Researcher: The target is an RNA polymerase sigma-70 factor of the ECF subfamily, from Chitinophaga.

Target sequence: MHVDEYNEKELLRLVAEGDETAYRQLFHLHWNNVYTVALVLTKSVPLAEDMVQDVFLKVWQKRDQFGHVERFEDYLFMMARNHIFTELKKKAKDETFKKGIIDYFESSGNHADITLLTKETQEQINLAIRQLTPQQELVYRLSRDQGLSHEEIAQQLNISRNTVRNHIVQSLKVIRDYLKDNTSGAVLVWALLKIFFQHH

Starting minibinder: SDEIDEMLREANELQIELADAIIRLIEDPNASNRAEVREIAGEIAELLREIRPSIDSLTDSQREIYMEIKEVLIFVRGFLKQV

This is the structural model for those sequences.
């Protein structure tokens, strides 16, 4: 579903009223920012997934406060930052890793620094996805939107794992070519890392 | 200032090379391709280290670009540990 098809303010209102369908939509719109930060800092897919779940559980539990939230991304960043920072400090034994966490959070003093790869960047990624062939896009959507592994995609589409892998590699090349000419190098690398991460 | 802009432009070109190296690593996971990604990321990190003493004198535009690159390097480091 296209992001422009619903109003985030209306979505927040529904979530505040306890609408679980609206909550799942809010999760799908915003989980990636939390997940990406957690993955970079934890270096663990399972732990990053756990932290996303923890953060969004807190979002649900505090949903009655949404009437006072001017921008949900700022609210979400604050909750995520505090949770991830607290959990990583508890788990950090390595001083170099601990310092990296502190430096990341201090250099990202406000929401804008964490999400420099913004809505405009996501739109460029979406435009790049539109350059894919129908089969490439189908594989991308199954991986990205439904979270299917390469093996699950292969089984669902009745093709080999090698064919799925080849579709993914070709998709990355198409996306790289589009983004190279239309975005900064930072957006290009970040987009490839998002897609690469989906295939593990 | 012109020197900083040139370093940020060089970092951008290295990020394009980094993207190509990441695709090669995804296509053929091996120690050589992993080392290439790490090496290019290191070159970008060195450029940021050279800019850092001037951090308080950057324009808003230069600072935004600097922070984007820093965020990318954090992401790349995390992904390298998973590959």
């Amino acid at each position: 579903m296209h992001v422009d098809e619903y109003n985030e303010k209306e979505l927040l209102r529904l979530v505040a009223e306890g609408d679980e369908t609206a909550y799942r939509q809010l999760f799908h719109l915003h989980w990636n920012n939390v997940y990406t930060v957690a993955l970079v800092l934890t270096k663990s897919v399972p732990l990053a997934e756990d932290m996303v779940q923890d953060v969004f559980l807190k979002v649900w539990q505090k949903r009655d406060q949404f009437g006072h939230v001017e921008r949900f991304e700022d609210y979400l960043f604050m909750m995520a930052r505090n949770h991830i920072f607290t959990e990583l400090k508890k788990k950090a034994k390595d001083e170099t890793f601990k310092k990296g966490i502190i430096d990341y959070f201090e250099s990202s003093g406000n929401h804008a620094d964490i999400t420099l790869l913004t809505k405009e960047t996501q739109e460029q990624i979406n435009l790049a996805i539109r350059q894919l062939t129908p089969q490439q896009e189908l594989v991308y959507r199954l991986s990205r939107d439904q979270g299917l592994s390469h093996e699950e995609i292969a089984q669902q589409l009745n093709i080999s794992r090698n064919t799925v892998r080849n579709h993914i590699v070709q998709s990355l090349k198409v996306i790289r070519d589009y983004l190279k000419d239309n975005t900064s190098g930072a957006v290009l690398v970040w987009a490839l890392l998002k897609i690469f991460f989906q295939h593990h | 200032s012109d020197e900083i802009d040139e370093m940020l432009r060089e970092a951008n070109e290295l990020q394009i090379e980094l993207a190509d190296a990441i695709i090669r690593l995804i296509e053929d996971p091996n120690a050589s391709n992993r080392a290439e990604v790490r090496e290019i990321a290191g070159e970008i990190a060195e450029l940021l280290r050279e800019i850092r003493p001037s951090i308080d004198s950057l324009t808003d535009s230069q600072r935004e670009i600097y922070m984007e690159i820093k965020e990318v390097l954090i992401f790349v480091r995390g992904f390298l540990k998973q590959v």

Modeller: All structures and binding changes here are computer predictions, not laboratory measurements.

Researcher: The first design combines I26W and E71H. The binder's Ile26 rests against target Leu172 and Phe196, while Glu71 only grazes Asp113, Ile114 and Leu116. What happens?

Modeller: The modelled interaction is essentially unchanged, so the starting design stays. Trp26 adds contact with target Ile195 and a backbone hydrogen bond to Arg165, without evident gain. His71 remains peripheral.

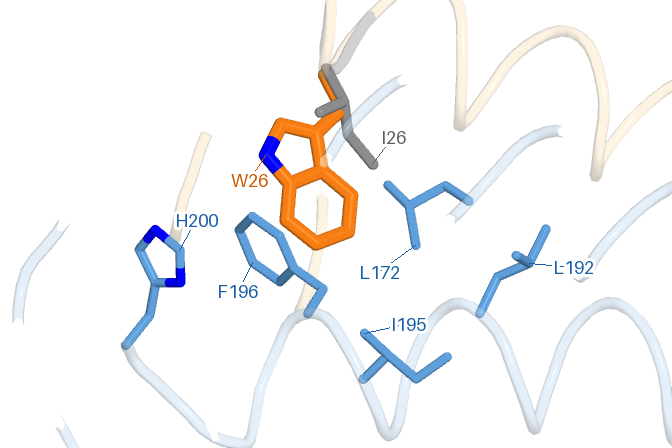
I26W near target Leu172, Ile195 and Phe196, with the old side chain gray, the new one orange and target residues blue. Only one of the repeated predictions is pictured each time, with dashes for its possible hydrogen bonds; the text goes by what most predictions agree on, which may be fewer bonds.

Researcher: What about P29Q with Q82R? Pro29, in a binder loop, brushes target Arg165, and Gln82 brushes Lys43, Phe197 and His200.

Modeller: The pair is predicted to weaken binding. No reliable pose emerges, and such light original contacts don't explain why.

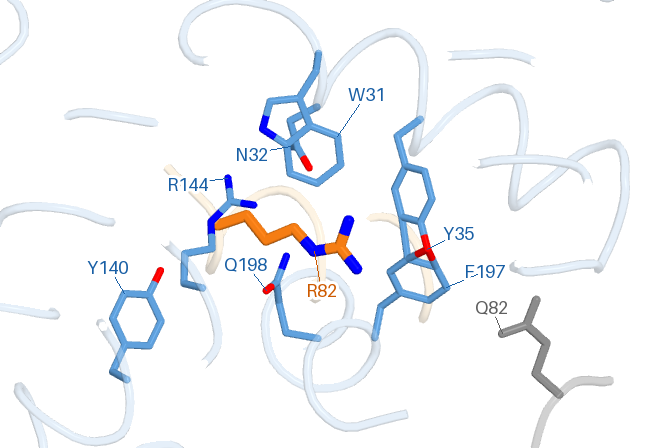
Q82R, overlaid on the earlier pose, with target Tyr35, Arg144 and Phe197.

Researcher: And N12D, I23F and E27D, all in helix 1? Asn12 hydrogen-bonds to the target's Gly185 backbone, and Ile23 lies against Leu172, Lys173, Arg176 and Leu192. Glu27 touches Val169, forms a salt bridge with Lys173 and makes a backbone hydrogen bond to Arg165.

Modeller: The modelled interaction gets weaker, and the binder's placement becomes uncertain. Phenylalanine may crowd a snug site, or the shorter aspartate may fit poorly at 27, but no single mutation can be blamed.

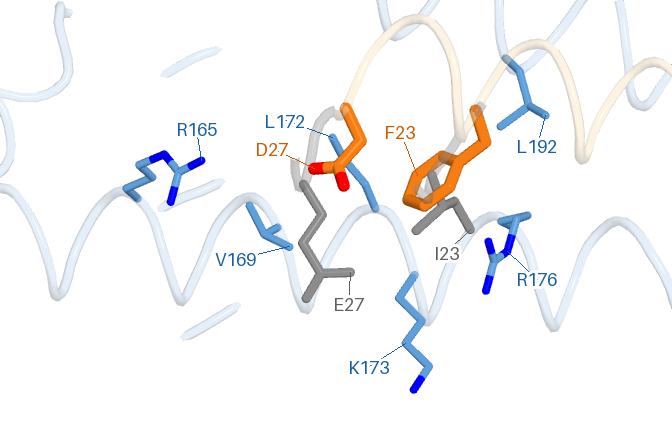
I23F and E27D beside target Arg165, Val169, Leu172 and Lys173.

Researcher: In helix 3, Phe75 sits against target Val40 and Trp190. What does F75Q do?

Modeller: It is predicted to strengthen binding greatly, making this the best design so far. The binder repositions, and Gln75 hydrogen-bonds to target Lys194. Removing the bulky ring may let the helix settle better.

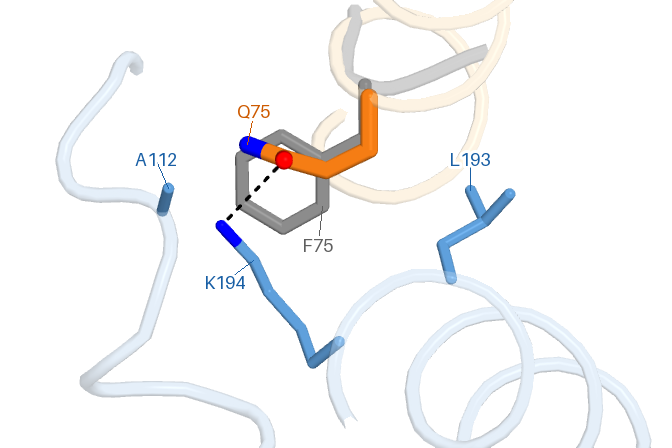
F75Q with target Ala112, Leu193 and Lys194.

Researcher: Keeping Gln75, how does I22V fare? Ile22, in helix 1, leans on target Leu193.

Modeller: The modelled interaction gets much weaker. The pose moves and valine scarcely reaches Leu193, suggesting that this hydrophobic contact needs isoleucine's extra carbon.

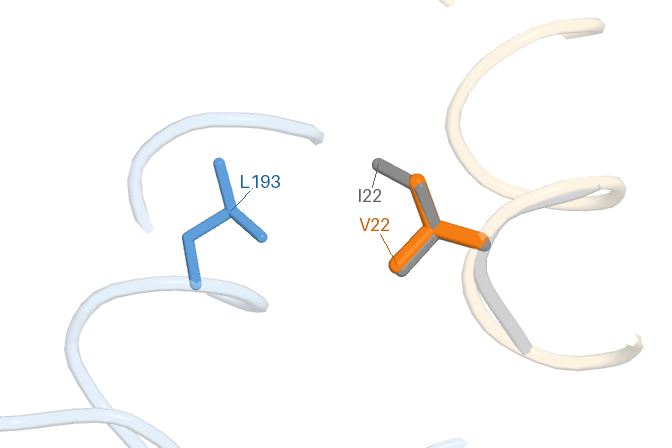
I22V next to target Leu193.

Researcher: Next come I16M, E71F and G78Y. Ile16 grazes target Leu188. Glu71 now lies along Asn110, His111 and Ala112, hydrogen-bonding to the Asn110 backbone, and Gly78 has no lasting contact.

Modeller: Together they are predicted to strengthen binding, giving a new best design so far. In a shifted pose, Met16 meets target Lys180 and Gly185, Phe71 nestles against Ile114, Leu116 and Trp190, and Tyr78 meets Phe197. Binder Asp20 gains a salt bridge with Lys180, and Ile26 a backbone hydrogen bond to Arg165. Covering more hydrophobic surface probably helps, though the credit can't be divided here.

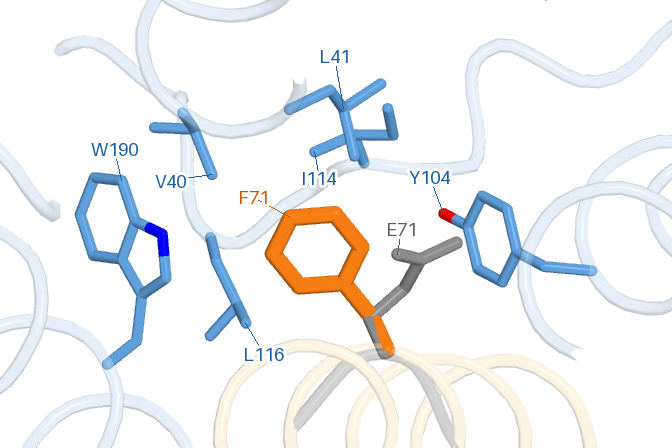
E71F among target Leu41, Tyr104, Ile114, Leu116 and Trp190.

Researcher: With those three carried forward, what about K70L? Lys70, in helix 3, has no persistent target contact.

Modeller: Predicted binding weakens sharply, and the binder moves. Leu70 finds no lasting partner either, so the contacts leave this unexplained.

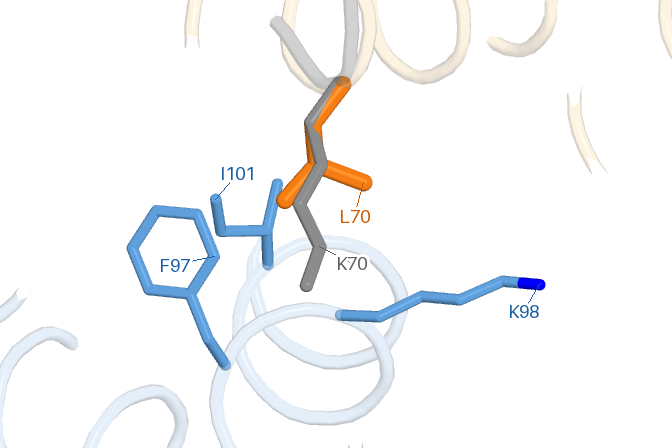
K70L with target Phe97, Lys98 and Ile101.

Researcher: And D20W with D28W? Asp20 forms salt bridges with target Arg176 and Lys180, while Asp28, in the loop, skims Arg165.

Modeller: The modelled interaction gets far weaker. Trp20 rests on Arg176, Trp28 makes no stable contact, and the pose changes, costing binder Ile26 its hydrogen bond. Losing the charge pairing is a plausible cause, though either mutation could contribute.

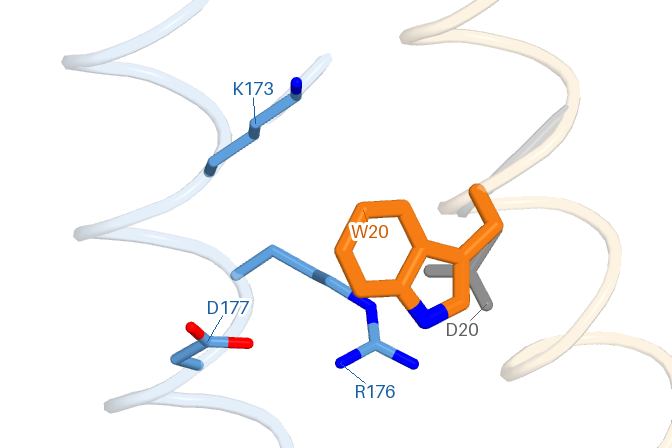
D20W near target Lys173, Arg176 and Asp177.

Researcher: What about E27W alone? Glu27 still engages target Arg165, Val169 and Lys173.

Modeller: It is predicted to weaken binding severely, leaving no dependable pose. The large indole ring may not fit at this end of helix 1.

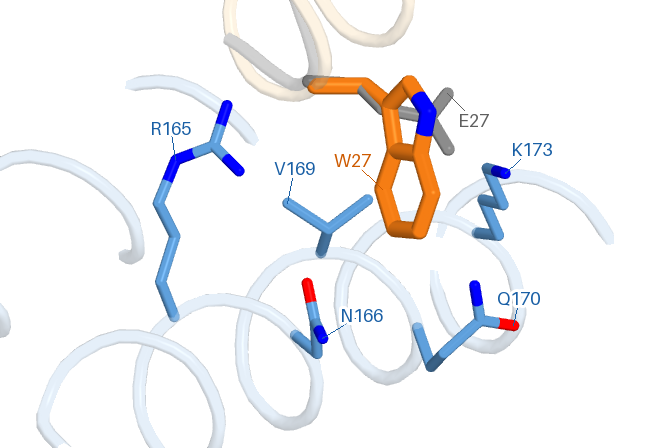
E27W, overlaid on the earlier pose, beside target Arg165, Val169 and Lys173.

Researcher: And E27H, replacing that same glutamate?

Modeller: Predicted binding holds about level, and the best design so far stands. His27 keeps the backbone hydrogen bond to target Arg165 and the Val169 contact, but loses the Lys173 salt bridge. Fit seems to matter more than charge here.

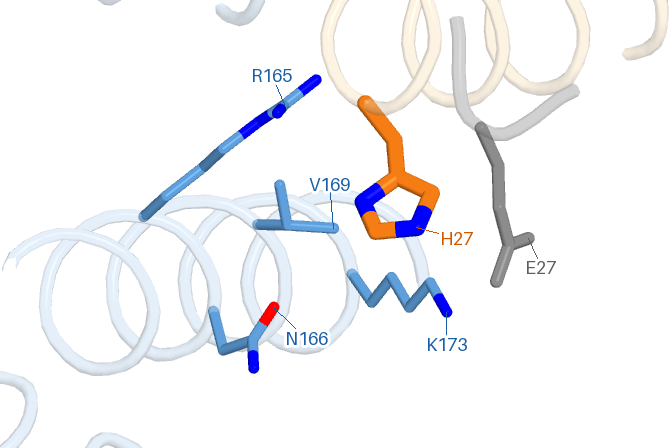
E27H with target Arg165, Val169 and Lys173.

Researcher: How does D20E affect the binder's pairing with target Arg176 and Lys180?

Modeller: The modelled interaction gets much weaker. Glu20 pairs with Arg176 but not Lys180, the pose shifts, and binder Ile26 loses its hydrogen bond. Negative charge alone appears insufficient: aspartate's shorter reach may be what lets it engage both partners.

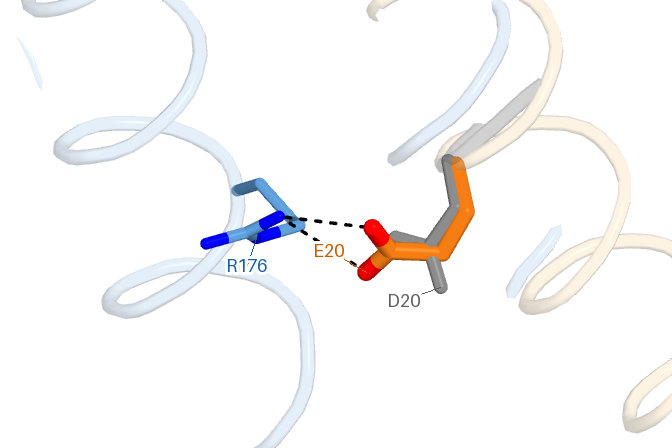
D20E beside target Arg176.

Researcher: Gln15, in helix 1, lies against target Gly185 and Ala186. What does Q15V do?

Modeller: A large drop in binding is predicted. Val15 keeps only Gly185, and the binder moves. Its Met16 gains target Leu188, but Asn12 loses its hydrogen bond, Leu18 leaves Val189, and Asp20 parts from Lys180. Short, branched valine probably seats the helix differently.

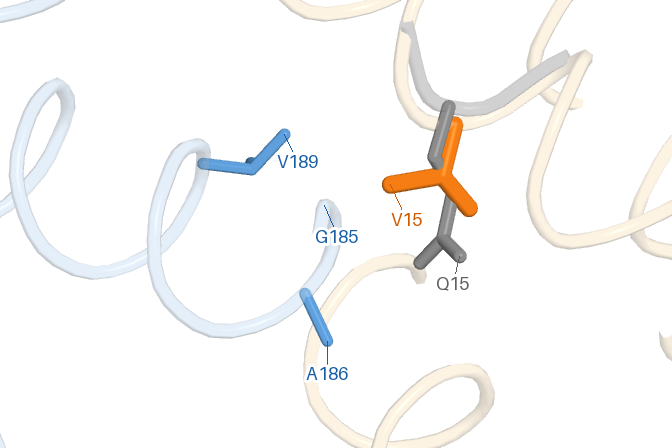
Q15V with target Gly185, Ala186 and Val189.

Researcher: And Y78V, where the binder's tyrosine rests on target Phe197?

Modeller: The modelled interaction gets weaker. Val78 has no steady partner, and in the altered pose the binder also loses the links from Asp20 to Lys180, Ile26 to Arg165 and Val83 to Phe196. The aromatic ring likely supplies reach that valine lacks.

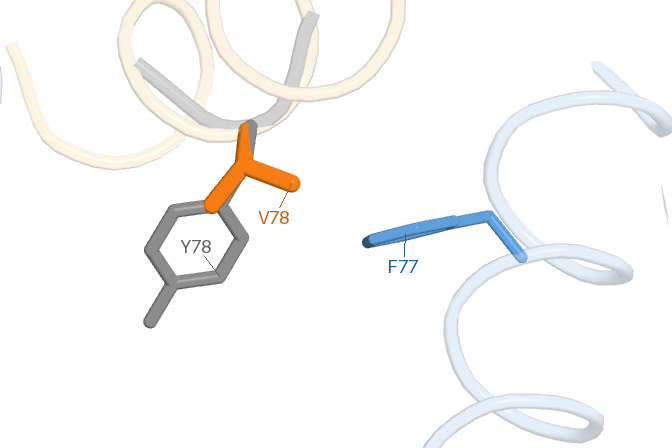
Y78V with target Phe77.

Researcher: Gln75 now only brushes target Trp190 and Leu193. What about Q75S?

Modeller: Predicted binding hardly changes, so glutamine stays. Ser75 touches target Val40 and Trp190, while binder Arg52, Arg63 and Glu68 pick up Asp103, Ser107 and Thr115 respectively. Either polar residue seems to serve, which fits the idea that phenylalanine was too bulky.

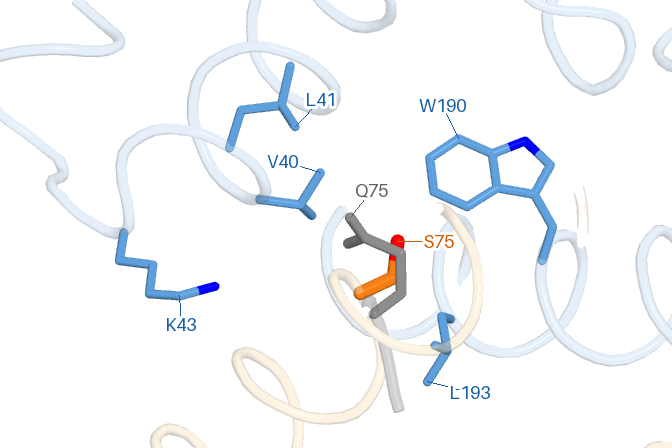
Q75S among target Val40, Lys43, Trp190 and Leu193.

Researcher: Next are R52K and E64K. Arg52, in helix 2, has no consistent target contact, and Glu64, in helix 3, grazes Thr115.

Modeller: The modelled interaction gets stronger, and this becomes the best design so far. Lys52 still lacks a partner, but Lys64 and binder Glu68 both settle against target Thr115. Closer contact with that loop may explain the gain, though neither mutation is isolated.

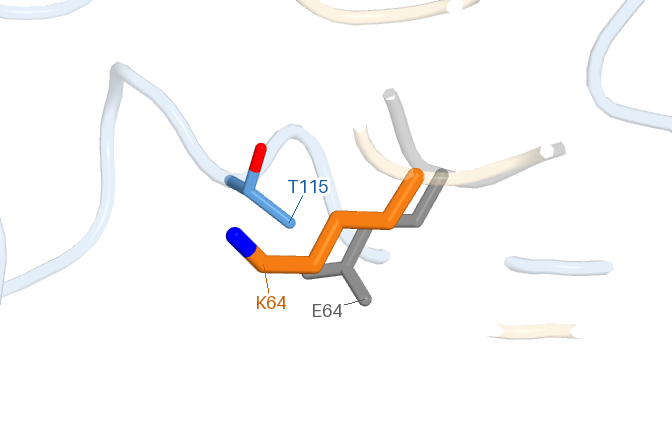
E64K next to target Thr115.

Researcher: From there, what about I22K with K64R? Ile22 contacts target Leu193, and Lys64 contacts Thr115.

Modeller: They are predicted to weaken binding greatly, and no trustworthy pose results. I suspect the charge placed against hydrophobic Leu193, given position 22's sensitivity to valine, but Arg64 may contribute.

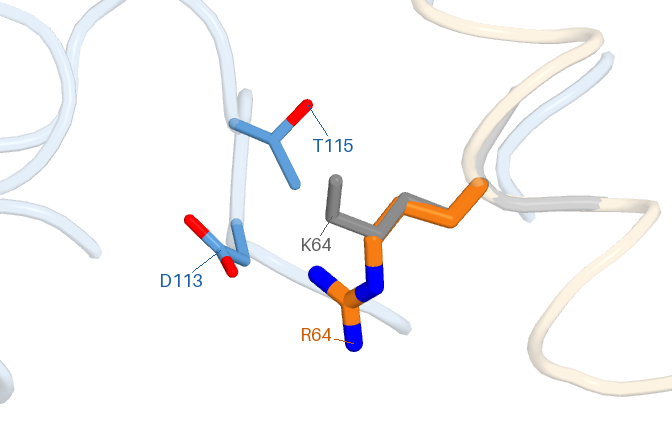
K64R, overlaid on the earlier pose, with target Asp113 and Thr115.

Researcher: And R63L with F71E, both in helix 3? Arg63 hydrogen-bonds to the target's Ser107 backbone. Phe71 is surrounded by Leu41, Tyr104, Ile114, Leu116, Leu117 and Trp190.

Modeller: The modelled interaction gets far weaker. The binder relocates, with Leu63 on target Val40 and Leu41, and Glu71 touching Thr115 and pairing with Arg81. Other contacts form, but binder Lys64 leaves Thr115, and Met67 leaves Tyr104 and Ser107. A carboxylate probably suits the hydrophobic pocket poorly, although losing Arg63 may matter too.

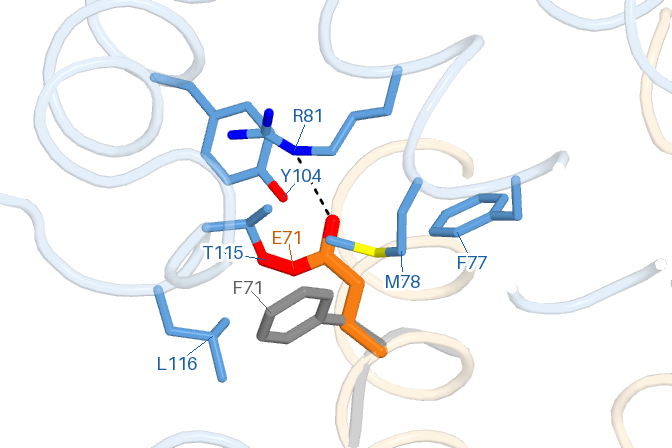
F71E with target Arg81, Tyr104, Thr115 and Leu116.

Researcher: What does D20F do, replacing the aspartate paired with target Arg176 and Lys180?

Modeller: Predicted binding falls steeply. Phe20 touches both but cannot form salt bridges. Binder Phe71 gains target Thr36, while contacts with Thr115 and Ser107 are lost. As with tryptophan and glutamate, the likely problem is losing aspartate's pairing with both basic residues.

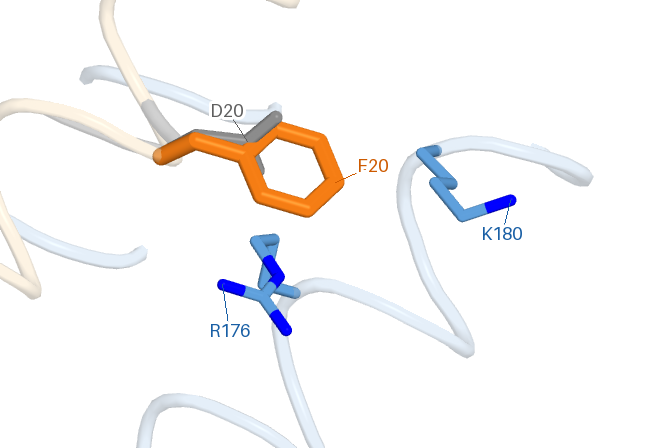
D20F beside target Arg176 and Lys180.

Researcher: Which design is best overall?

Modeller: The one carrying I16M, R52K, E64K, E71F, F75Q and G78Y. It is predicted to bind much more strongly than the start, with a confidently modelled interface.

Final sequence: SDEIDEMLREANELQMELADAIIRLIEDPNASNRAEVREIAGEIAELLREIKPSIDSLTDSQRKIYMEIKFVLIQVRYFLKQV

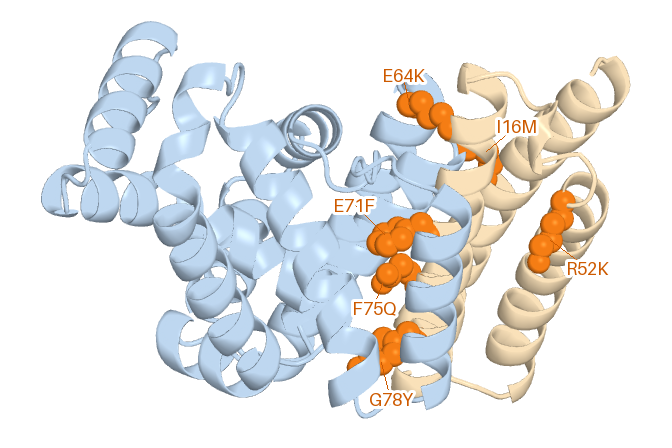
The final complex, with the target pale blue, the binder pale orange and side chains that differ from the start as orange spheres.

Researcher: What does this target want from a binder?

Modeller: The predictions favor an interface carried by binder helices 1 and 3. On helix 1, they favor Gln15 against target Gly185 and Ala186, Ile22 against Leu193, and Asp20 between Arg176 and Lys180. Ile23 and Ile26 cover the hydrophobic surface around target Leu172, and position 27 accepts glutamate or histidine.

On helix 3, they favor aromatic residues at 71, in the pocket by target Leu116 and Trp190, and at 78, against Phe197. Position 75 suits a smaller polar side chain, and Lys64 by target Thr115 belongs to a favorable pair of mutations. Lys70 is worth keeping, and in the final model it reaches target Asp103, Tyr104 and Ser107.

The predictions argue against valine at 15, 22 or 78, tryptophan at 27, phenylalanine at 75, and replacing Asp20, even with glutamate. Less certainly, they disfavor charges at the hydrophobic positions 22 and 71.